# Fitting a minibinder to a Pseudodesulfovibrio head decoration protein

The binder covers a patch of strands and adjoining loops on a head decoration protein from Pseudodesulfovibrio. The patch mixes nonpolar side chains with acidic and basic ones, and the 67-residue minibinder meets it mainly through helices 1 and 3.

Target sequence: MTRKYSSYTSLEQVRFVGDHPVLMKPLTLLSSGTVREVKAGTVLGKVTASDKHTEWDVSASDGSQNADLILAETVNVPASGDEKSVAYRHGEFLEIGLTFDPDANAAQILAAKDVLEAKGVYIK

Starting binder: ETFEELLERYMPRLAAAVEEGDPEEARRVMREFAEDRERTGLDEKLHEKVMRVMERIVEQVEERQRQ

Computed backbone of the complex, before any changes:
Amino acid sequence: MTRKYSSYTSLEQVRFVGDHPVLMKPLTLLSSGTVREVKAGTVLGKVTASDKHTEWDVSASDGSQNADLILAETVNVPASGDEKSVAYRHGEFLEIGLTFDPDANAAQILAAKDVLEAKGVYIK
Amino acid sequence: ETFEELLERYMPRLAAAVEEGDPEEARRVMREFAEDRERTGLDEKLHEKVMRVMERIVEQVEERQRQ
């Protein structure tokens, strides 16, 4: 892990994907009133009422407090209208390449990892 | 047929090719997916995103074989 020269975009997006084959699914990311970038490797939660996704949010009560998928590609979500994308629903992923809710503590992150692993999304 | 249903027909085949270390089969799966998407006229923007991710997955397999 000592490379000095790497393709930042390509390597960043796949550095967190391990050796086990991945499966993907399409999803819709909810707009939030401002343009935002959601990076590949972001842990996502599903809002139950809309069946759409947003960043995993430990303080939520709409369903997005439950870790569900890992975003496969960096996307810009518009201020309104939502954004279609793809996420990993199965595979092995390196924790160091994942993004969790910045407000989450270690116990909450551990619990999110347990939820993901129960669904076949393995974190190592 | 929805985009999700189309993707579900192809992702397991891609995963199997990756597990077998067979990048030629993986690229054949990708080509067939692209042809079916064109025939069905499904979401072009989402297709482009999926193809980029599939390409990255296959490149990872090819890199491992060179090592």
């Amino acid at each position: 892990m000592t490379r000095k020269y790497s393709s930042y975009t390509s390597l960043e997006q796949v550095r967190f994907v391990g050796d086990h084959p991945v499966l993907m699914k399409p999803l819709t990311l909810l707009s939030s009133g401002t343009v935002r970038e959601v990076k590949a490797g972001t842990v996502l939660g599903k809002v139950t009422a809309s069946d759409k996704h947003t960043e995993w949010d430990v303080s939520a009560s709409d369903g997005s407090q439950n870790a569900d998928l890992i975003l496969a590609e960096t996307v810009n979500v518009p201020a309104s209208g939502d954004e279609k994308s793809v996420a990993y629903r199965h595979g092995e992923f390196l924790e160091i390449g994942l993004t969790f809710d910045p407000d989450a503590n270690a116990a909450q992150i551990l619990a999110a990892k347990d939820v993901l692993e129960a669904k076949g999304v393995y974190i190592k | 047929e929805t985009f999700e249903e189309l993707l579900e027909r192809y992702m397991p085949r891609l995963a199997a090719a990756v597990e077998e270390g067979d990048p030629e089969e993986a690229r054949r799966v990708m080509r067939e997916f692209a042809e079916d998407r064109e025939r069905t006229g499904l979401d072009e923007k989402l297709h482009e995103k999926v193809m980029r991710v599939m390409e990255r997955i296959v490149e990872q397999v090819e890199e491992r074989q060179r090592q």

All structures and binding effects described here are computed, not measured. Every mutation is in the binder, and each variant is built from and compared with the reference, the best design so far.

## E4R and K49F

The complex with the E4R/K49F variant is predicted to be far weaker than the starting one. E4 lies against target P26, while K49 pairs with target E83 and hydrogen-bonds to the backbone of K84. Phenylalanine can make neither polar interaction, a plausible cost, but the variant yields no reliable pose to examine.

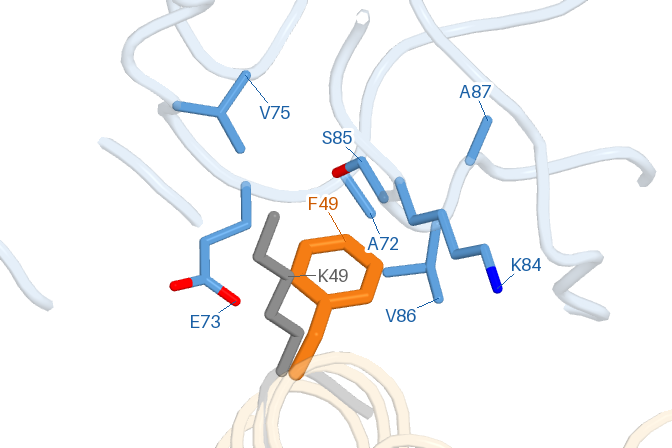
K49F, overlaid on the earlier pose near target E73, K84 and V86, with the old side chain gray, the new one orange and target residues blue. Only one of the repeated predictions is pictured each time, with dashes for its possible hydrogen bonds; some don't hold up in repeat predictions, and the text doesn't count them.

## F33M and Q65N

With F33M and Q65N, predicted affinity improves, and this variant becomes the reference. Neither position holds a steady target contact before or after. Binder M54 newly packs against target M24, so the benefit may be indirect.

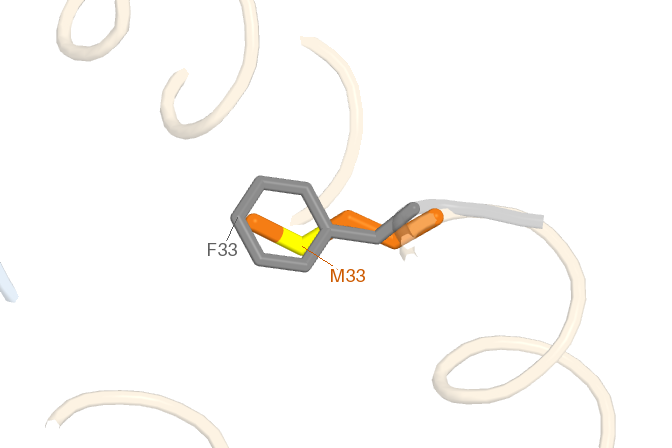
F33M, with no target residue close enough to draw.

## A15L, V53I and R56H

The A15L/V53I/R56H variant shows greatly reduced binding in the model. L15 presses on target P21, V22 and L23, I53 adds target E73 to its neighbors, and H56 gives up the arginine's contact with target V14. Binder L7, I57 and R64 each lose a contact, suggesting that local gains disturb the wider fit.

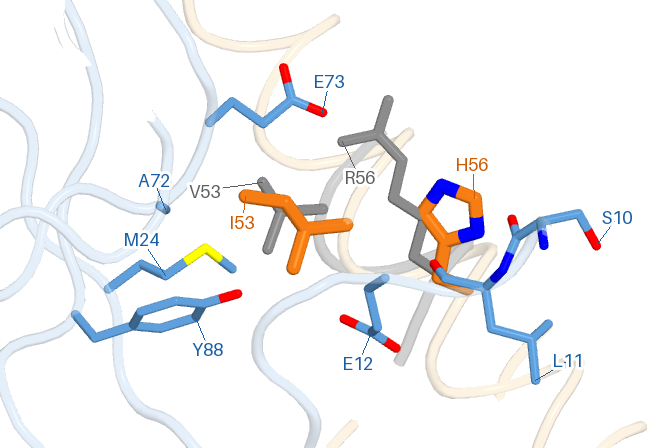
V53I and R56H near target S10, M24, A72, E73 and Y88.

## R52E

In silico, R52E should leave affinity about the same. A salt bridge to target E73 gives way to two neighboring negative charges, while binder R56 gains a hydrogen bond to the backbone of target S10. The bridge appears dispensable.

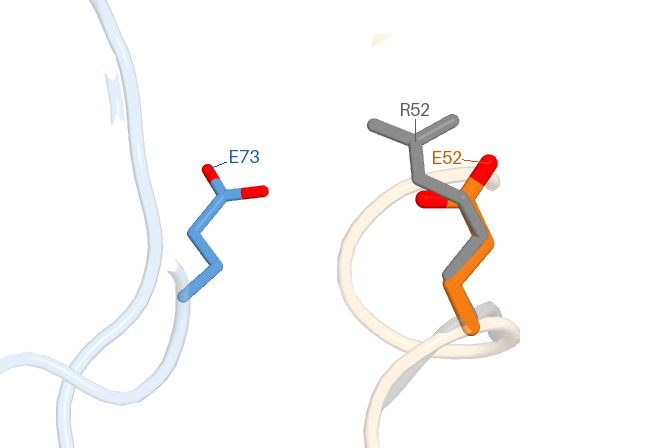
R52E beside target E73.

## R52N and E63K

Following R52N and E63K, the target is expected to be bound about as well as by the reference. N52 drops the bridge to target E73, and position 63 has no steady partner with either charge. Again, R52 seems to contribute little.

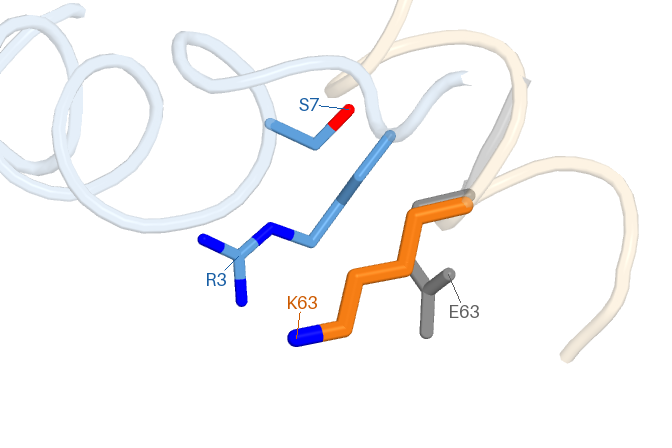
E63K near target R3 and S7.

## P12D, E19D and L46I

The P12D/E19D/L46I complex is predicted to be much weaker. D12 grazes target R89 instead of L23, the shorter D19 no longer reaches target P21, and I46 keeps target K84 and S85 but loses P26. Binder M54 also leaves target M24. Poorer packing is a likely cause, though no single mutation can be blamed.

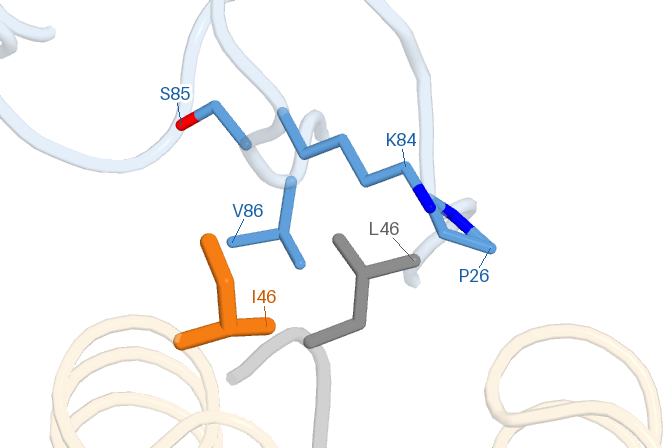
L46I near target P26, K84, S85 and V86.

## K45I, K49F and E59T

Computed affinity falls sharply with K45I, K49F and E59T, and no reliable pose emerges. In the reference, K45 pairs with target E83 and K49 with target E73, while E59 has no steady partner. Both variants containing K49F fare badly, casting suspicion on it without isolating it.

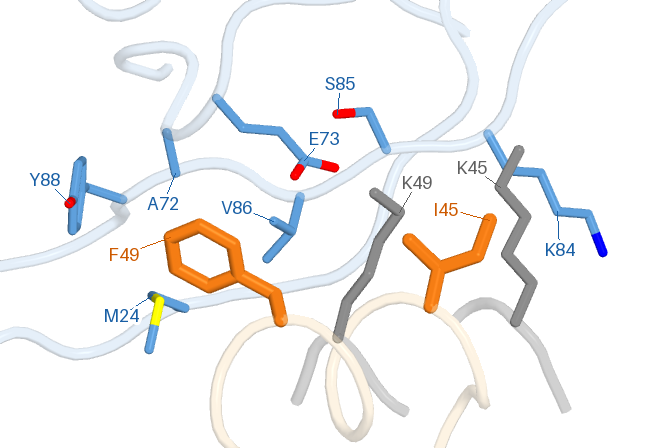
K45I and K49F near target E73, K84, S85 and V86.

## A15L

The A15L variant shows far weaker predicted binding. Alanine only brushes target P21, V22 and L23, whereas leucine packs against all three. Yet binder L7, I57 and R64 lose the same contacts as in the earlier triple mutant. Leucine probably acts as a wedge, and could account for that result by itself.

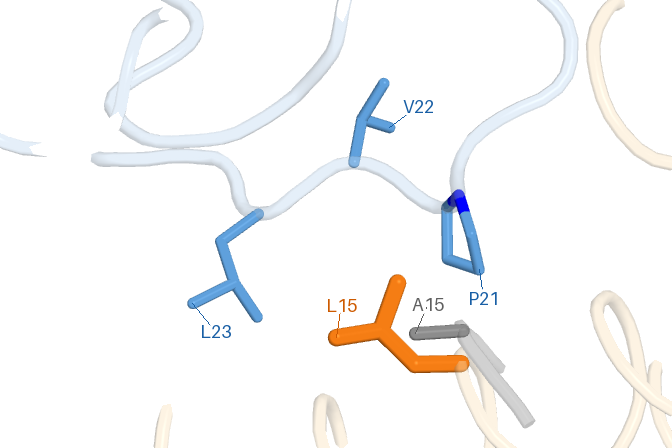
A15L against target P21, V22 and L23.

## E63I

In silico, E63I should make little difference to affinity. Glutamate has no steady contact, and isoleucine merely grazes target L11, apparently burying too little surface to matter.

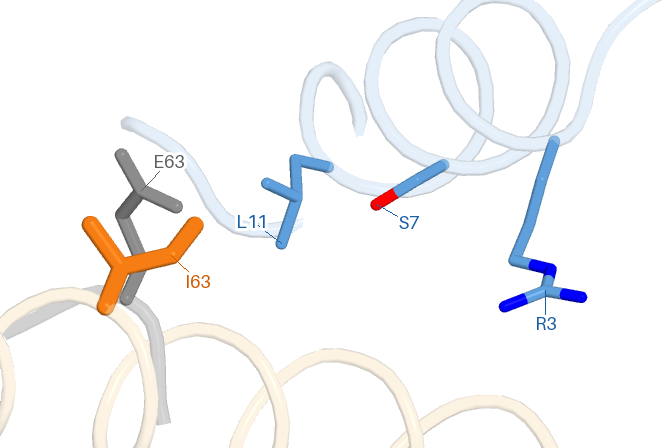
E63I near target R3, S7 and L11.

## M11E

Following M11E, the target is predicted to be bound more tightly, making this the new reference. Methionine packs against target L23 and M24. Glutamate keeps the L23 contact, hydrogen-bonds to the M24 backbone and forms a salt bridge with target R89. A site that looks nonpolar thus offers polar partners, which probably explains the gain.

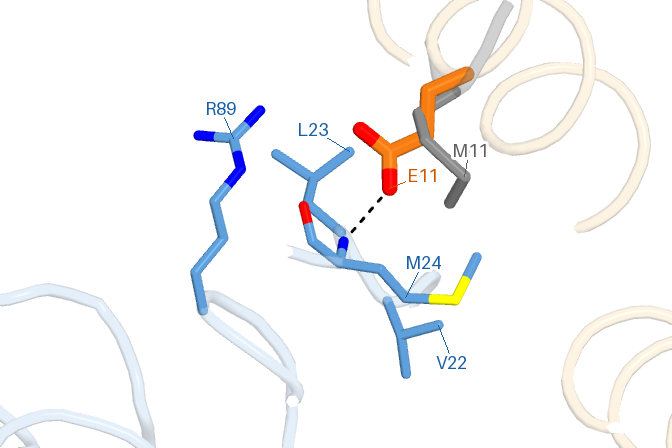
M11E among target V22, L23, M24 and R89.

## E19K and V50L

The E19K/V50L complex is modelled as weaker than the reference. K19 brushes target D19 instead of P21. Valine at position 50 touches target M24 and V86, but leucine keeps only M24, and binder V18 loses target P21. A longer side chain does not guarantee fuller packing.

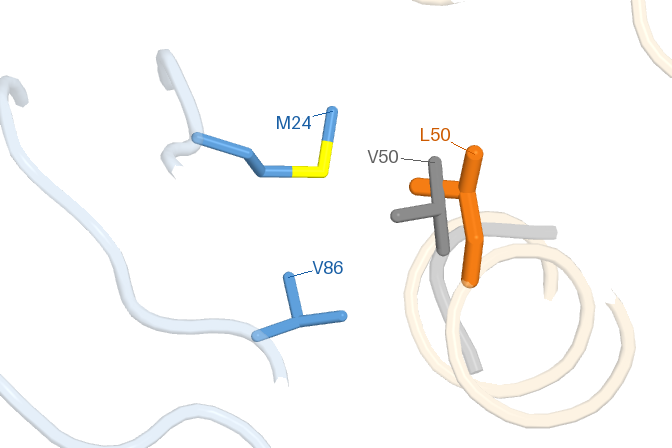
V50L beside target M24 and V86.

## F3H, L7I and E19R

Predicted affinity declines with F3H, L7I and E19R. H3 barely reaches target P26, where phenylalanine packs, I7 retains target M24 and P26, and R19 loses its light touch on target P21. Thinner cover over the two prolines may be responsible.

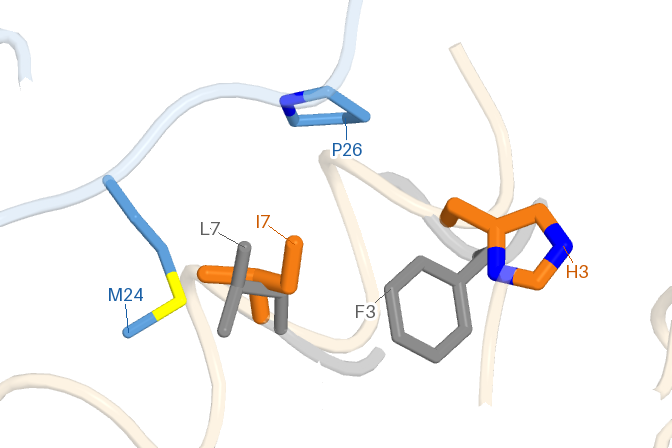
F3H and L7I near target M24 and P26.

## L7H, E11N and R52M

The L7H/E11N/R52M variant shows much weaker binding in the model, and its pose shifts. H7 sets a more polar ring against target M24 and P26. N11 keeps the backbone hydrogen bond but loses the bridge to target R89, and M52 loses that to target E73. Since position 52 tolerates other substitutions, the first two are likelier causes.

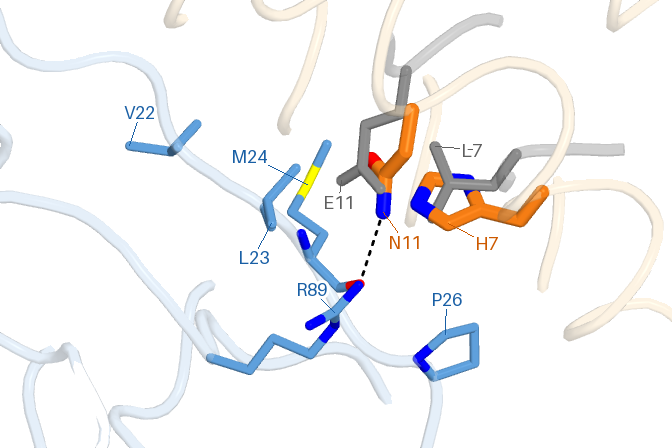
L7H and E11N near target L23, M24, P26 and R89.

## M54F and I57N

In silico, M54F with I57N should lower affinity greatly. F54 still meets target M24, but N57 exchanges isoleucine's packing on target V17 and V22 for glancing contacts with H20 and P21. An amide probably suits these valines poorly, although the bulky phenylalanine may share the blame.

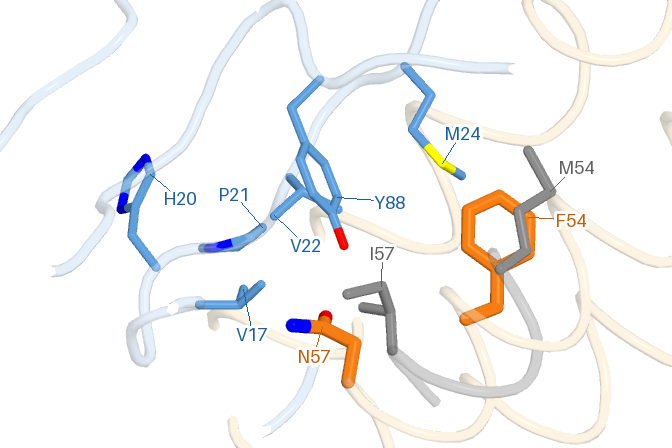
M54F and I57N near target V17, H20, P21, V22 and M24.

## L7F

Following L7F, the target should be bound about as well as before, by prediction. The ring adds target K25 to leucine's contacts with M24 and P26. Binder F3 loses target P26, and E4 switches its salt bridge from target K25 to K84. The gains and losses seem to cancel.

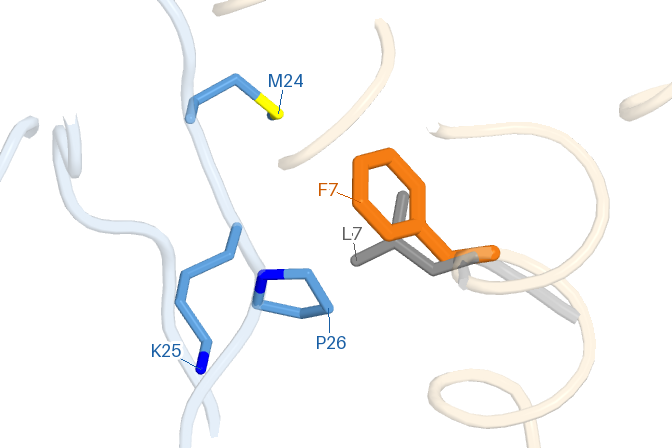
L7F near target M24, K25 and P26, with the old binder overlaid on the new pose.

## D36E

The D36E complex is predicted to be about as tight as the reference. Neither acid at this helix 2 position contacts the target steadily. Binder R56 loses a bridge to target E73 at no evident cost.

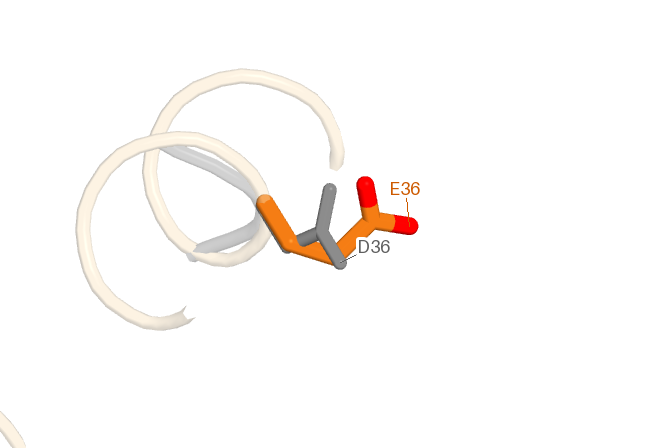
D36E, with no target residue within drawing range.

## D43W and R64Y

Computed affinity drops steeply with D43W and R64Y, leaving no dependable pose. D43, in a binder loop, pairs with target K84, and R64 with target D19. Neutral aromatic rings cannot replace these salt bridges, and either loss or the added bulk could be responsible.

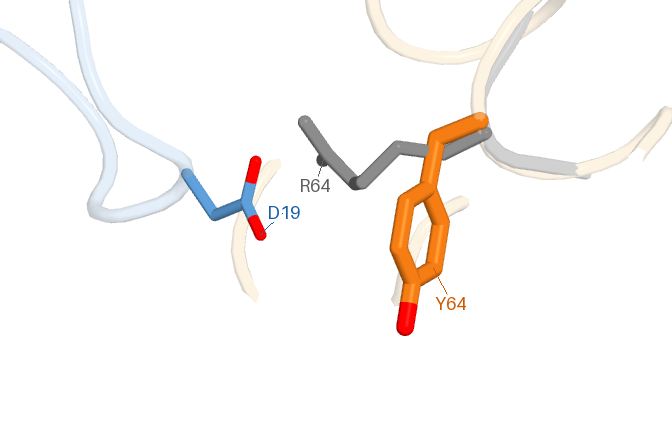
R64Y near target D19, with the variant overlaid on the earlier pose.

## A15G

The A15G variant shows greatly reduced predicted binding. Glycine loses alanine's light contact with target L23, and binder V18 comes away from target P21. Glycine also tends to destabilize helices. With leucine faring badly too, the position appears to need a small side chain that supports the helix.

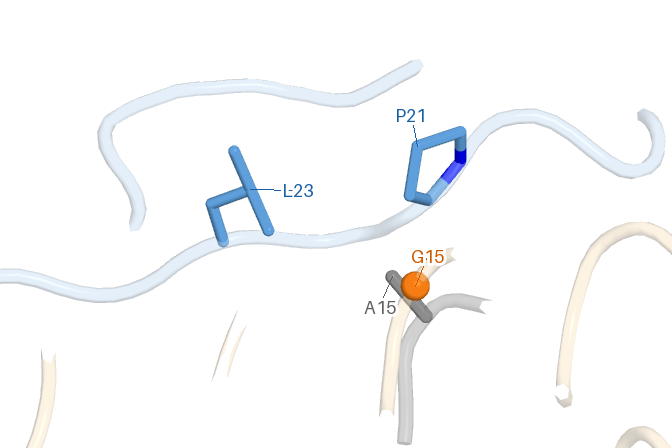
A15G beside target P21 and L23.

## L7F, D36E and K45E

In silico, L7F, D36E and K45E together should raise affinity, and this variant becomes the reference. The pose shifts, F7 spans target M24, K25 and P26, and E36 makes no steady contact. E45 replaces a salt bridge to target E83 with a like-charge approach, so its contacts do not explain the gain. L7F and D36E each change little alone, pointing to K45E or the combination, but K45E is never tested singly.

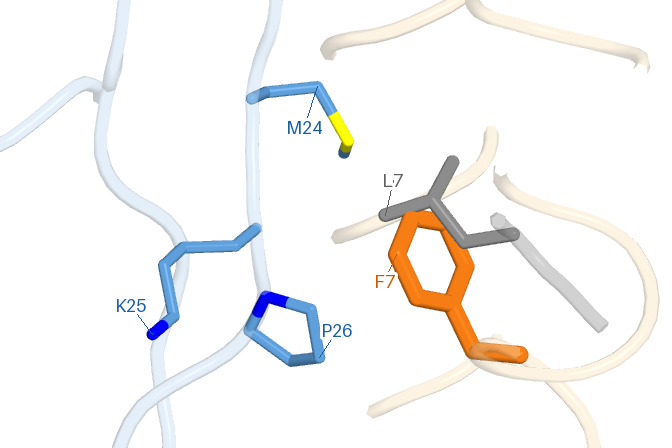
L7F against target M24, K25 and P26.

## What the target asks of a binder

The best design carries L7F, M11E, F33M, D36E, K45E and Q65N. Its modelled interface is confident, and its predicted binding is far better than that of the starting binder.

Final binder: ETFEELFERYEPRLAAAVEEGDPEEARRVMREMAEERERTGLDEELHEKVMRVMERIVEQVEERNRQ

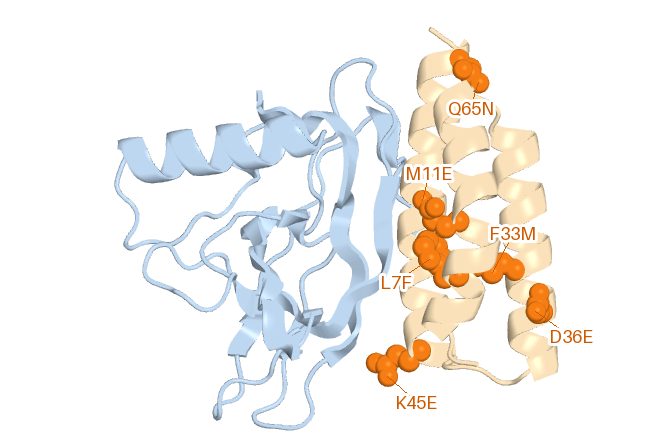
The final complex, with the target pale blue, the binder pale orange and side chains that differ from the start as orange spheres.

The predictions favor a nonpolar center built around target M24, which binder F7, V50, V53, M54 and I57 all touch. L46 extends this cover to target P26, and V18 to target P21 and L23. Position 7 accepts leucine or phenylalanine, whereas position 15 favors alanine over both leucine and glycine.

Around that center, the clearest preference is for glutamate at binder position 11, facing target R89. Binder D43, K49 and R64, near target K84, E83 and D19 respectively, seem worth keeping charged, although they are mutated only in combinations. Other salt bridges matter less: position 52 tolerates charge reversal, and the best design does without the bridge from position 45.

The models argue against changing the size of position 15 and, less conclusively, against polar residues on the nonpolar center or aromatic rings in place of those three charged anchors. More contacts at one position help little if the rest of the interface loses its fit.